The target is a response regulator receiver domain-containing protein from Sinomicrobium.

Target sequence: MSLKVLVIEDDVVFCRLLTKYLNNNQILTKDAQSAAQAREILAAEQFDFIITDYKLPDQDGLSVLEGIKDGPNKNAKTLLMSRFKEDDMVSRARELGVLDFVQKPIKPNELLVLLEKLK

Starting nanobody binder, numbered sequentially along the chain: DVQLVESGGGSVQAGGSLRLSCAASGRNASKYVAAWFRQAPGKEREFVVAILVKEYFTSYADSVKGRFTISVDNAKDTVYLQMNSLKPEDTAVYYCAAEVEPDETEFYLTYWGLGTQVTVSS

Predicted complex (target, then binder):
Amino acid sequence: MSLKVLVIEDDVVFCRLLTKYLNNNQILTKDAQSAAQAREILAAEQFDFIITDYKLPDQDGLSVLEGIKDGPNKNAKTLLMSRFKEDDMVSRARELGVLDFVQKPIKPNELLVLLEKLK
Amino acid sequence: DVQLVESGGGSVQAGGSLRLSCAASGRNASKYVAAWFRQAPGKEREFVVAILVKEYFTSYADSVKGRFTISVDNAKDTVYLQMNSLKPEDTAVYYCAAEVEPDETEFYLTYWGLGTQVTVSS
Repeated sequence: MSLKVLVIEDDVVFCRLLTKYLNNNQILTKDAQSAAQAREILAAEQFDFIITDYKLPDQDGLSVLEGIKDGPNKNAKTLLMSRFKEDDMVSRARELGVLDFVQKPIKPNELLVLLEKLK
Repeated sequence: DVQLVESGGGSVQAGGSLRLSCAASGRNASKYVAAWFRQAPGKEREFVVAILVKEYFTSYADSVKGRFTISVDNAKDTVYLQMNSLKPEDTAVYYCAAEVEPDETEFYLTYWGLGTQVTVSS
């Protein structure tokens, strides 16, 4: 079975093209451009990985991950994307069980390798 | 440094066609990712289309699917947007944006053009 992944990123070009890239590499990938859109998808579907940007237009990505604890995605592996690692962000991510950090800028092939490693 | 210049804008009646060009010049002008955005007066800039150049993967906004086509001429480092069946709602300033190769830095669109006006009259 192929991995199923949700990518949460407000940069529409990056998000759509990364999603297309992962799907073309046999990783079933959906995208969301806001925390609100992500929550709708996460309430309806189960994923193996959730990859979220920290900064989103409505709320931060960690708030989305906080909300999955009582739903169908409570056991999903989670990754946080950020340009910079800040102490408060890192501490909060670890409390939420975030598996790894993906430092931006992200090359799609490097993300593919990481997902294979962590699956 | 990379410079993006859009051209091909203008005025056309509804149902008509225009072809926009986005040429790149400067060091390392080969495009990795290219996109078109548009902004109508008083509105936020909106996504039109993007392409991952090497893979030729495209993603279109729903409002333009079937009417607009992106293409790339790598020999000229130029991206095109063919716009058919134009509607008054397509009236906007169209911006080209891109990321170039080789690049150790950003996956996101770094370079933006100044825009070209498209006006579609009813």

All structures and binding outcomes here are computed predictions, and none has been measured in an assay.

## Mutant 1: Phe107Met

Phe107Met lowers predicted affinity relative to the starting design. In the binder's CDR3, Phe107 rests against target Phe14 and Pro108, whereas the methionine mutant cannot be placed on the target with confidence. A flat ring may fill this nonpolar site better than a flexible chain does in the starting pose. The starting sequence remains the working design.

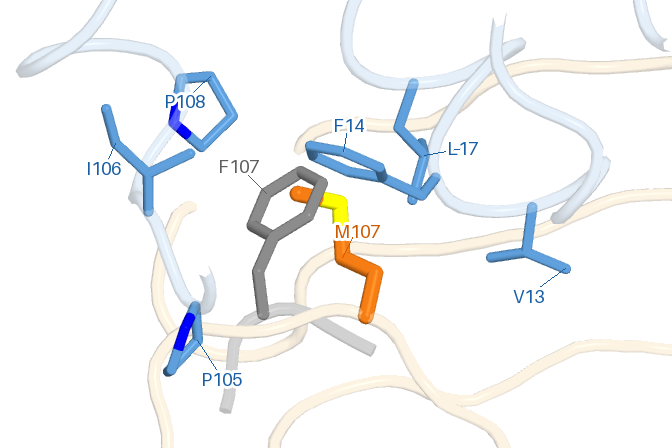
Phe107Met near target Phe14 and Pro108, with the old side chain gray, the new one orange and target residues blue. In every panel, a dashed line is a polar contact in that particular model; the text goes by what most predictions agree on, which may be fewer bonds.

## Mutant 2: Thr58Arg + Phe107Lys

Thr58Arg + Phe107Lys reduces predicted binding and is not kept. Thr58 in CDR2 only grazes target Lys20, and the mutant has no reliable pose. Arginine could repel that lysine, and a charged residue at 107 seems ill suited to target Phe14 and Pro108, but the two effects cannot be separated.

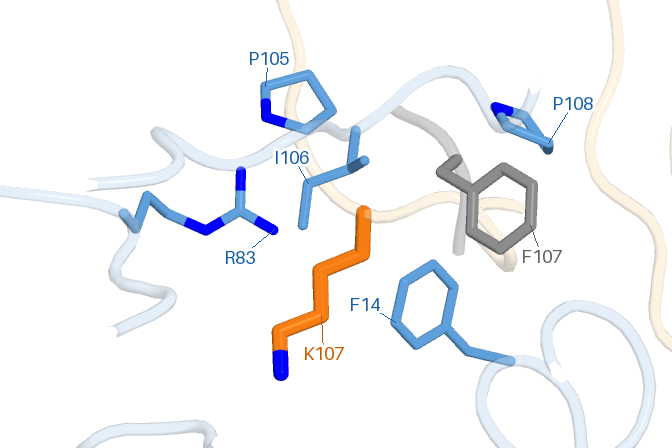
Phe107Lys laid onto the earlier pose, near target Phe14, Arg83 and Pro108.

## Mutant 3: Tyr32Asn + Tyr108Gln

Tyr32Asn + Tyr108Gln is strongly disfavored by the calculation and is dropped. Tyr32 in CDR1 has no steady target contact, while Tyr108 in CDR3 hydrogen-bonds to target Lys104. The mutant's placement is uncertain. Glutamine can also form hydrogen bonds, but it lacks the ring and may not reach as far; the edit at 32 could contribute too.

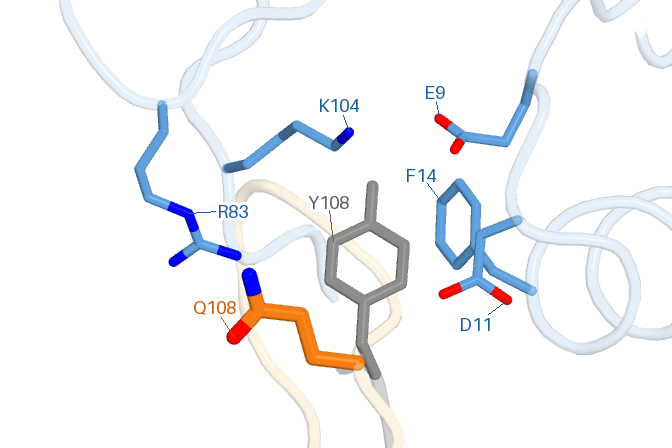
Tyr108Gln laid onto the earlier pose, near target Phe14, Arg83 and Lys104.

## Mutant 4: Glu106Arg + Tyr108Ala

The predicted effect of Glu106Arg + Tyr108Ala is negative, so the working design stands. Glu106 in CDR3 lies against target Pro105, and no dependable pose emerges after the edits. Alanine cannot make the tyrosine's side-chain hydrogen bond to target Lys104, a plausible cost, although the charge reversal at 106 is not tested separately.

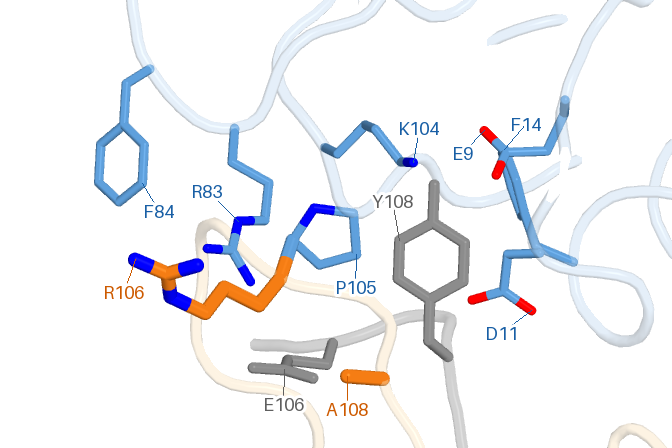
Glu106Arg + Tyr108Ala near target Arg83, Lys104 and Pro105.

## Mutant 5: Ala35Val + Phe107Ile

Predicted affinity is much lower with Ala35Val + Phe107Ile, and neither edit is kept. Ala35 in CDR1 sits at the edge of contact with target Val13, and the mutant's binding mode is unresolved. Valine may crowd that spot, or branched isoleucine may fit poorly where the ring of Phe107 meets target Phe14 and Pro108.

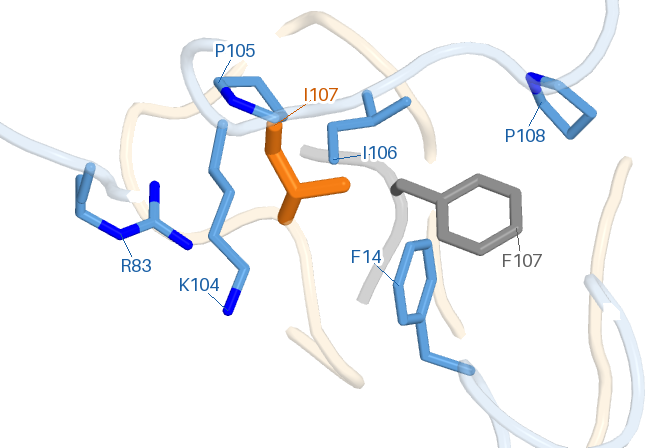
Phe107Ile laid onto the earlier pose, near target Phe14, Pro105 and Pro108.

## Mutant 6: Tyr32Trp + Glu106Thr

Tyr32Trp + Glu106Thr improves predicted binding and becomes the working design. Trp32, like the tyrosine, has no steady target contact. Position 106 trades its contact with target Pro105 for a faint one with target Ile106, and Leu52 in CDR2 loses contact with target Leu17. These changes do not explain the gain, and neither edit can be credited alone.

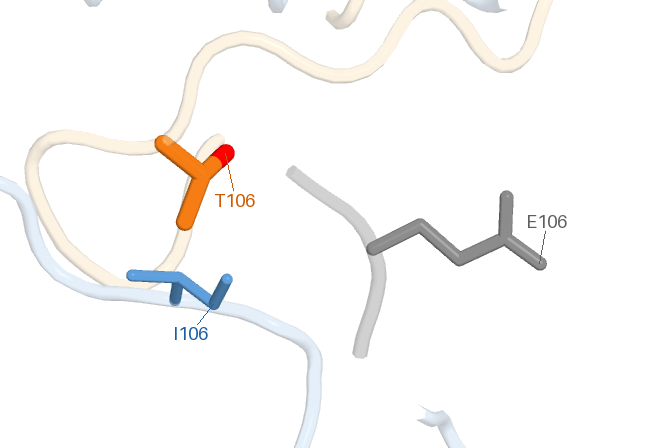
Glu106Thr near target Ile106, with the old binder laid onto the new pose.

## Mutant 7: Ser59Gly + Thr106Ser

Ser59Gly + Thr106Ser is predicted to be very damaging and is discarded. Ser59 in CDR2 lies against target Arg16, whereas Thr106 only brushes target Ile106. The mutant has no trustworthy pose. Glycine removes the side chain facing Arg16 and loosens the backbone, making it the likelier cause, though this is not isolated.

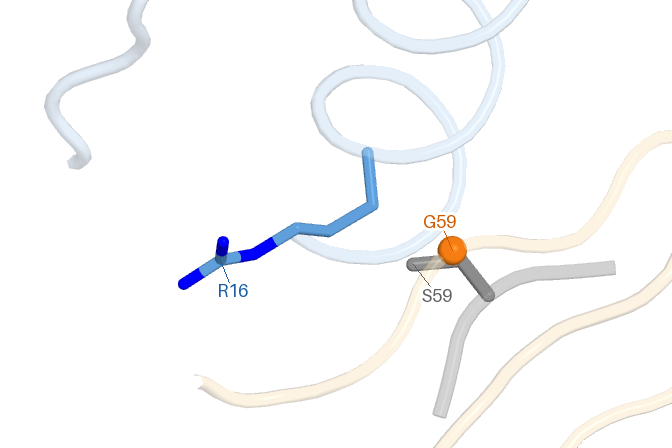
Ser59Gly beside target Arg16.

## Mutant 8: Ala35Tyr + Tyr108Phe

Ala35Tyr + Tyr108Phe sharply reduces predicted binding and is not carried forward. In the working design, Tyr108 contacts target Phe14, Lys104 and Pro105; the mutant cannot be positioned reliably. Phenylalanine keeps the ring and loses only the hydroxyl, while tyrosine adds considerable bulk beside target Val13. Together with mutant 5, this suggests little room at 35, although both mutants carry a second edit.

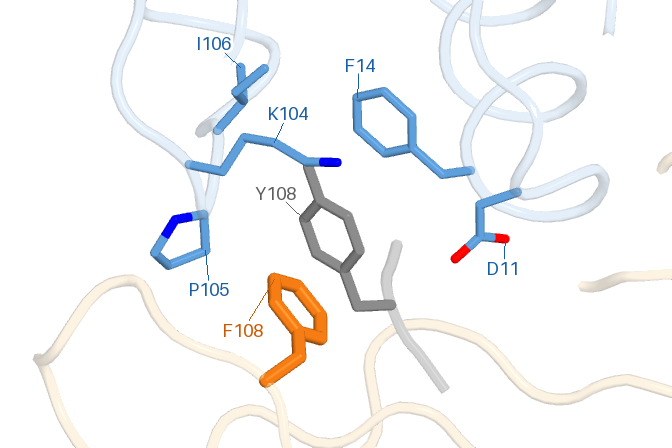
Tyr108Phe laid onto the earlier pose, near target Phe14, Lys104 and Pro105.

## Mutant 9: Phe107Pro + Tyr108Ile

The calculation disfavors Phe107Pro + Tyr108Ile, and the working design is retained. Phe107 contacts target Phe14, Leu17, Leu18 and Pro108, but proline only skims target Arg83. Ile108 keeps target Pro105 and loses Phe14 and Lys104.

The pose shifts, bringing binder Trp32 against target Pro105 and Lys107 and binder Leu52 against target Leu17, while binder Ala50 and Leu109 leave target Val13. The new contacts apparently fail to offset the loss of two aromatic rings.

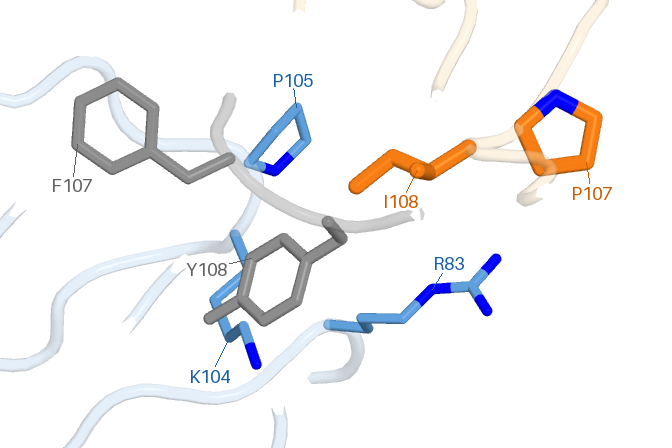
Phe107Pro + Tyr108Ile near target Arg83, Lys104 and Pro105, with the old binder laid onto the new pose.

## Mutant 10: Glu99Tyr + Glu101Leu

Predicted affinity is higher with Glu99Tyr + Glu101Leu, which becomes the working design. Neither CDR3 glutamate has a steady target contact. Tyr99 now hydrogen-bonds to target Asp11 and lies against both Asp11 and Val13, while Leu101 lightly touches target Pro105. Tyrosine offers a hydrogen-bond donor and a nonpolar ring where glutamate might repel the aspartate, though the gain belongs to the pair.

The pose also moves. Binder Trp32 reaches target Pro105, and binder Leu52 reaches target Leu17 and Pro108. Binder Ala50 loses target Val13, and binder Phe107 withdraws from target Phe14 and Leu17.

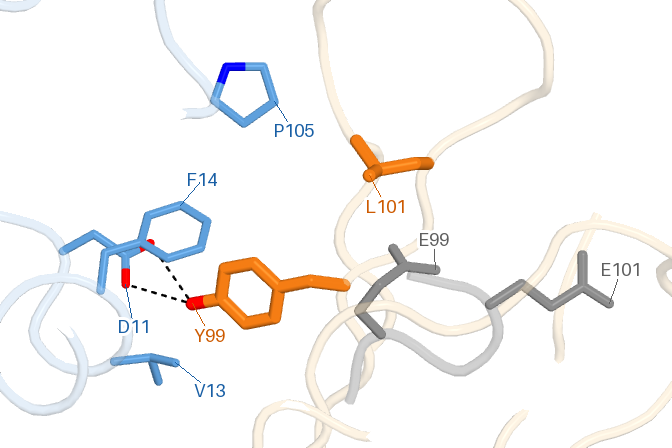
Glu99Tyr + Glu101Leu near target Asp11, Val13, Phe14 and Pro105.

## Mutant 11: Phe57Arg

Phe57Arg has a large negative predicted effect and is rejected. Phe57 in CDR2 lies across target Leu17, Lys20 and Tyr21 on a helix, and with arginine the model finds no convincing arrangement. The ring probably suits the leucine, the tyrosine and the lysine's hydrocarbon stem, whereas arginine would bring a positive charge close to that of Lys20.

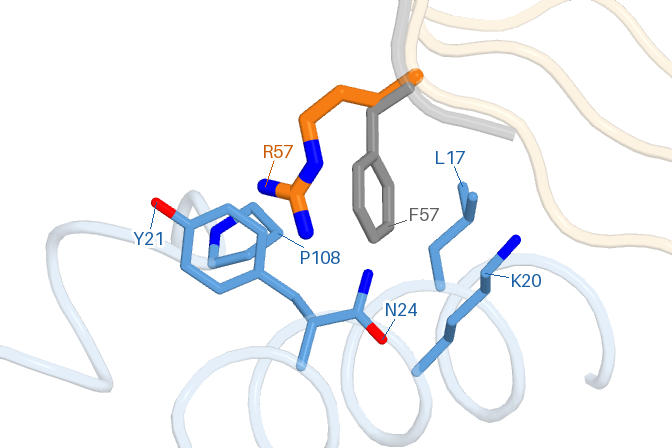
Phe57Arg laid onto the earlier pose, near target Leu17, Lys20 and Tyr21.

## Mutant 12: Val33Ile

Val33Ile is predicted to be advantageous and joins the working design. Valine at this CDR1 position contacts only target Leu17, while isoleucine reaches Val13 and Phe14 as well. The extra carbon appears to fill space over this hydrophobic helical patch, outweighing a lost contact between binder Ser59 and target Lys20.

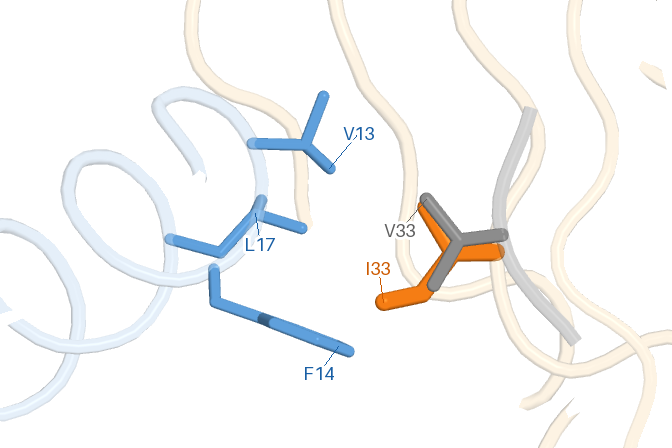
Val33Ile near target Val13, Phe14 and Leu17.

## Mutant 13: Glu55Leu

With Glu55Leu, predicted binding is reduced, and the glutamate stays. Glu55 in CDR2 has no steady target contact, and leucine makes only a glancing one with target Tyr21. The contacts do not account for the decline; one possibility is that a largely exposed position suits a polar side chain.

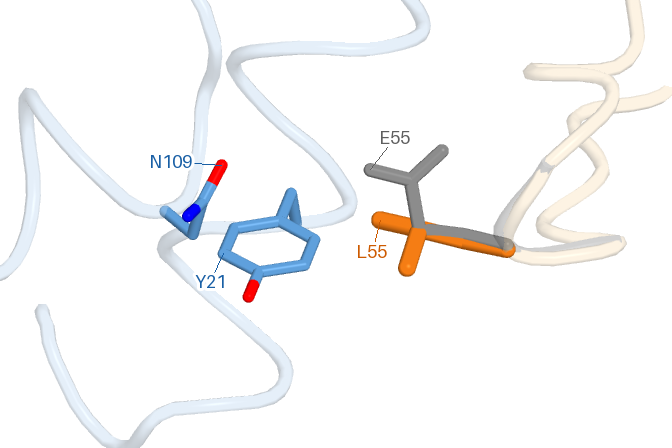
Glu55Leu near target Tyr21 and Asn109.

## Mutant 14: Ser59Phe

Ser59Phe gives much lower predicted affinity and is set aside. Serine fits against target Arg16, but the phenylalanine mutant has no well-defined pose. The ring is probably too large here and offers no hydroxyl to the arginine. With the glycine in mutant 7, this points to a preference for a small polar side chain.

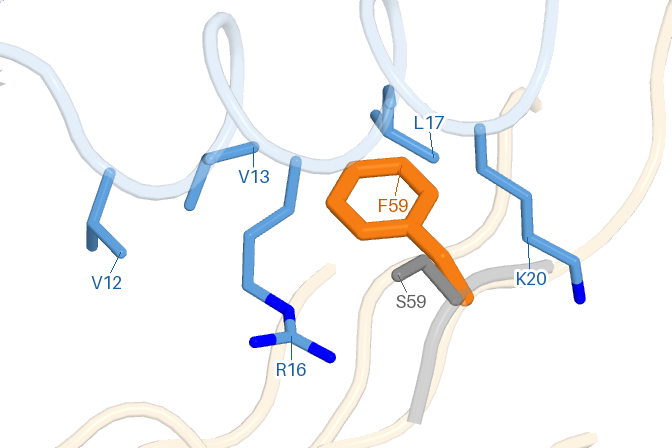
Ser59Phe laid onto the earlier pose, near target Val13, Arg16 and Lys20.

## Mutant 15: Phe107Ser

Phe107Ser leaves predicted binding essentially unchanged and is not adopted. Both side chains make only marginal contact with target Arg83 and Pro105, and binder Trp32 gains a contact with target Lys107. The contrast with mutant 1 probably reflects the pose: Phe107 left the hydrophobic patch in mutant 10, so its ring now has little to contribute.

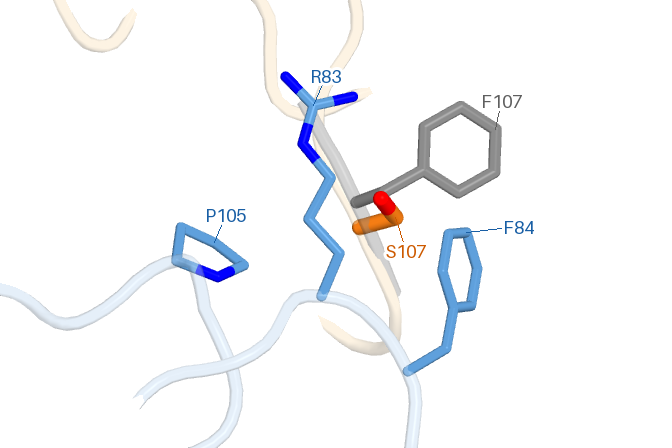
Phe107Ser near target Arg83, Phe84 and Pro105.

## Mutant 16: Thr105Gly + Thr106Arg

Thr105Gly + Thr106Arg is favored by the calculation, and both CDR3 edits are kept. Thr105 has no steady target contact, while glycine just reaches target Pro105. Arg106 remains loosely beside target Lys104 and Pro105, without the threonine's slight contact with Gln103.

Binder Tyr108 gains a backbone hydrogen bond to target Arg83, so the benefit may come from a change in loop shape. Arginine at 106 also appears in the disfavored mutant 4, with a different partner edit and background, and cannot be credited alone.

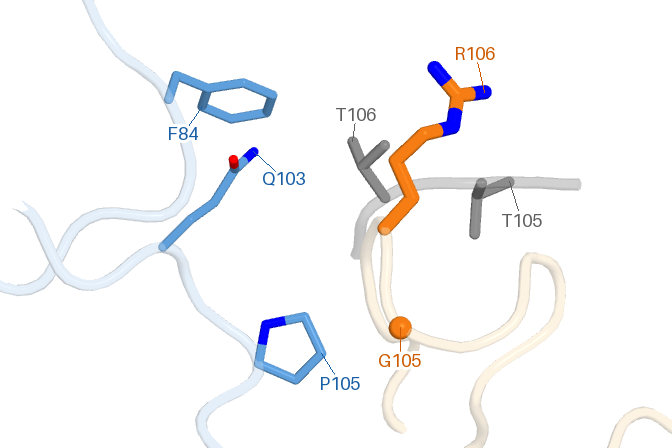
Thr105Gly + Thr106Arg near target Phe84, Gln103 and Pro105.

## The final design

Mutant 16 is the best design overall, with a confidently modelled interface and much higher predicted affinity than the start. Its net edits are Tyr32Trp + Val33Ile + Glu99Tyr + Glu101Leu + Thr105Gly + Glu106Arg.

Final sequence: DVQLVESGGGSVQAGGSLRLSCAASGRNASKWIAAWFRQAPGKEREFVVAILVKEYFTSYADSVKGRFTISVDNAKDTVYLQMNSLKPEDTAVYYCAAYVLPDEGRFYLTYWGLGTQVTVSS

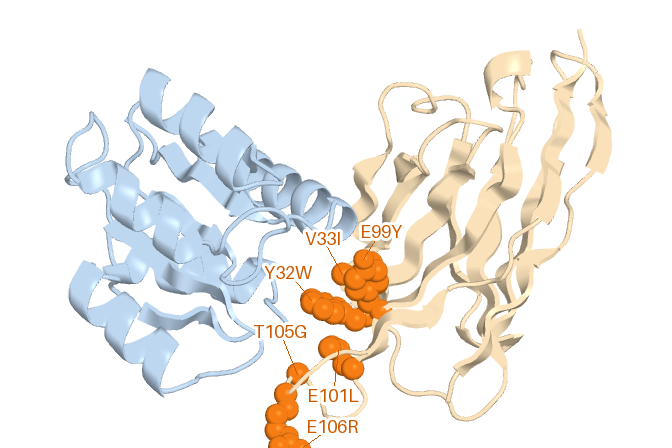
The final complex, with the target pale blue, the binder pale orange and side chains that differ from the start as orange spheres.

## What the predictions favor

The predictions favor nonpolar coverage of the target helix bearing Val12, Val13, Phe14, Leu17 and Tyr21. Binder Ile33 and Phe57 have the most direct support, from single edits: a somewhat larger aliphatic side chain at 33 and a ring at 57. Framework Phe37 and Phe47 cover target Val12 and Val13, and binder Ala50 and Leu52 meet target Leu17, although these four are never varied. Binder Trp32, Leu101 and Tyr108 extend the hydrophobic surface to target Pro105, and both rings also contact target Phe14.

Hydrogen bonds border this patch. Target Asp11 pairs with binder Tyr99, and target Arg16 with binder Ser59, favoring a ring with a donor at 99 and a small polar residue at 59. Backbone hydrogen bonds link binder Thr58, Tyr60 and Tyr108 to target Lys20, Arg16 and Arg83, respectively.

The calculation argues against arginine at binder position 57, bulk at 59 and leucine at 55. Less certainly, because the edits are paired, it disfavors glycine at 59, enlarging Ala35 and replacing Tyr108. Phenylalanine at 107 is preferred while it faces target Phe14, but serine is tolerated once the pose moves it away.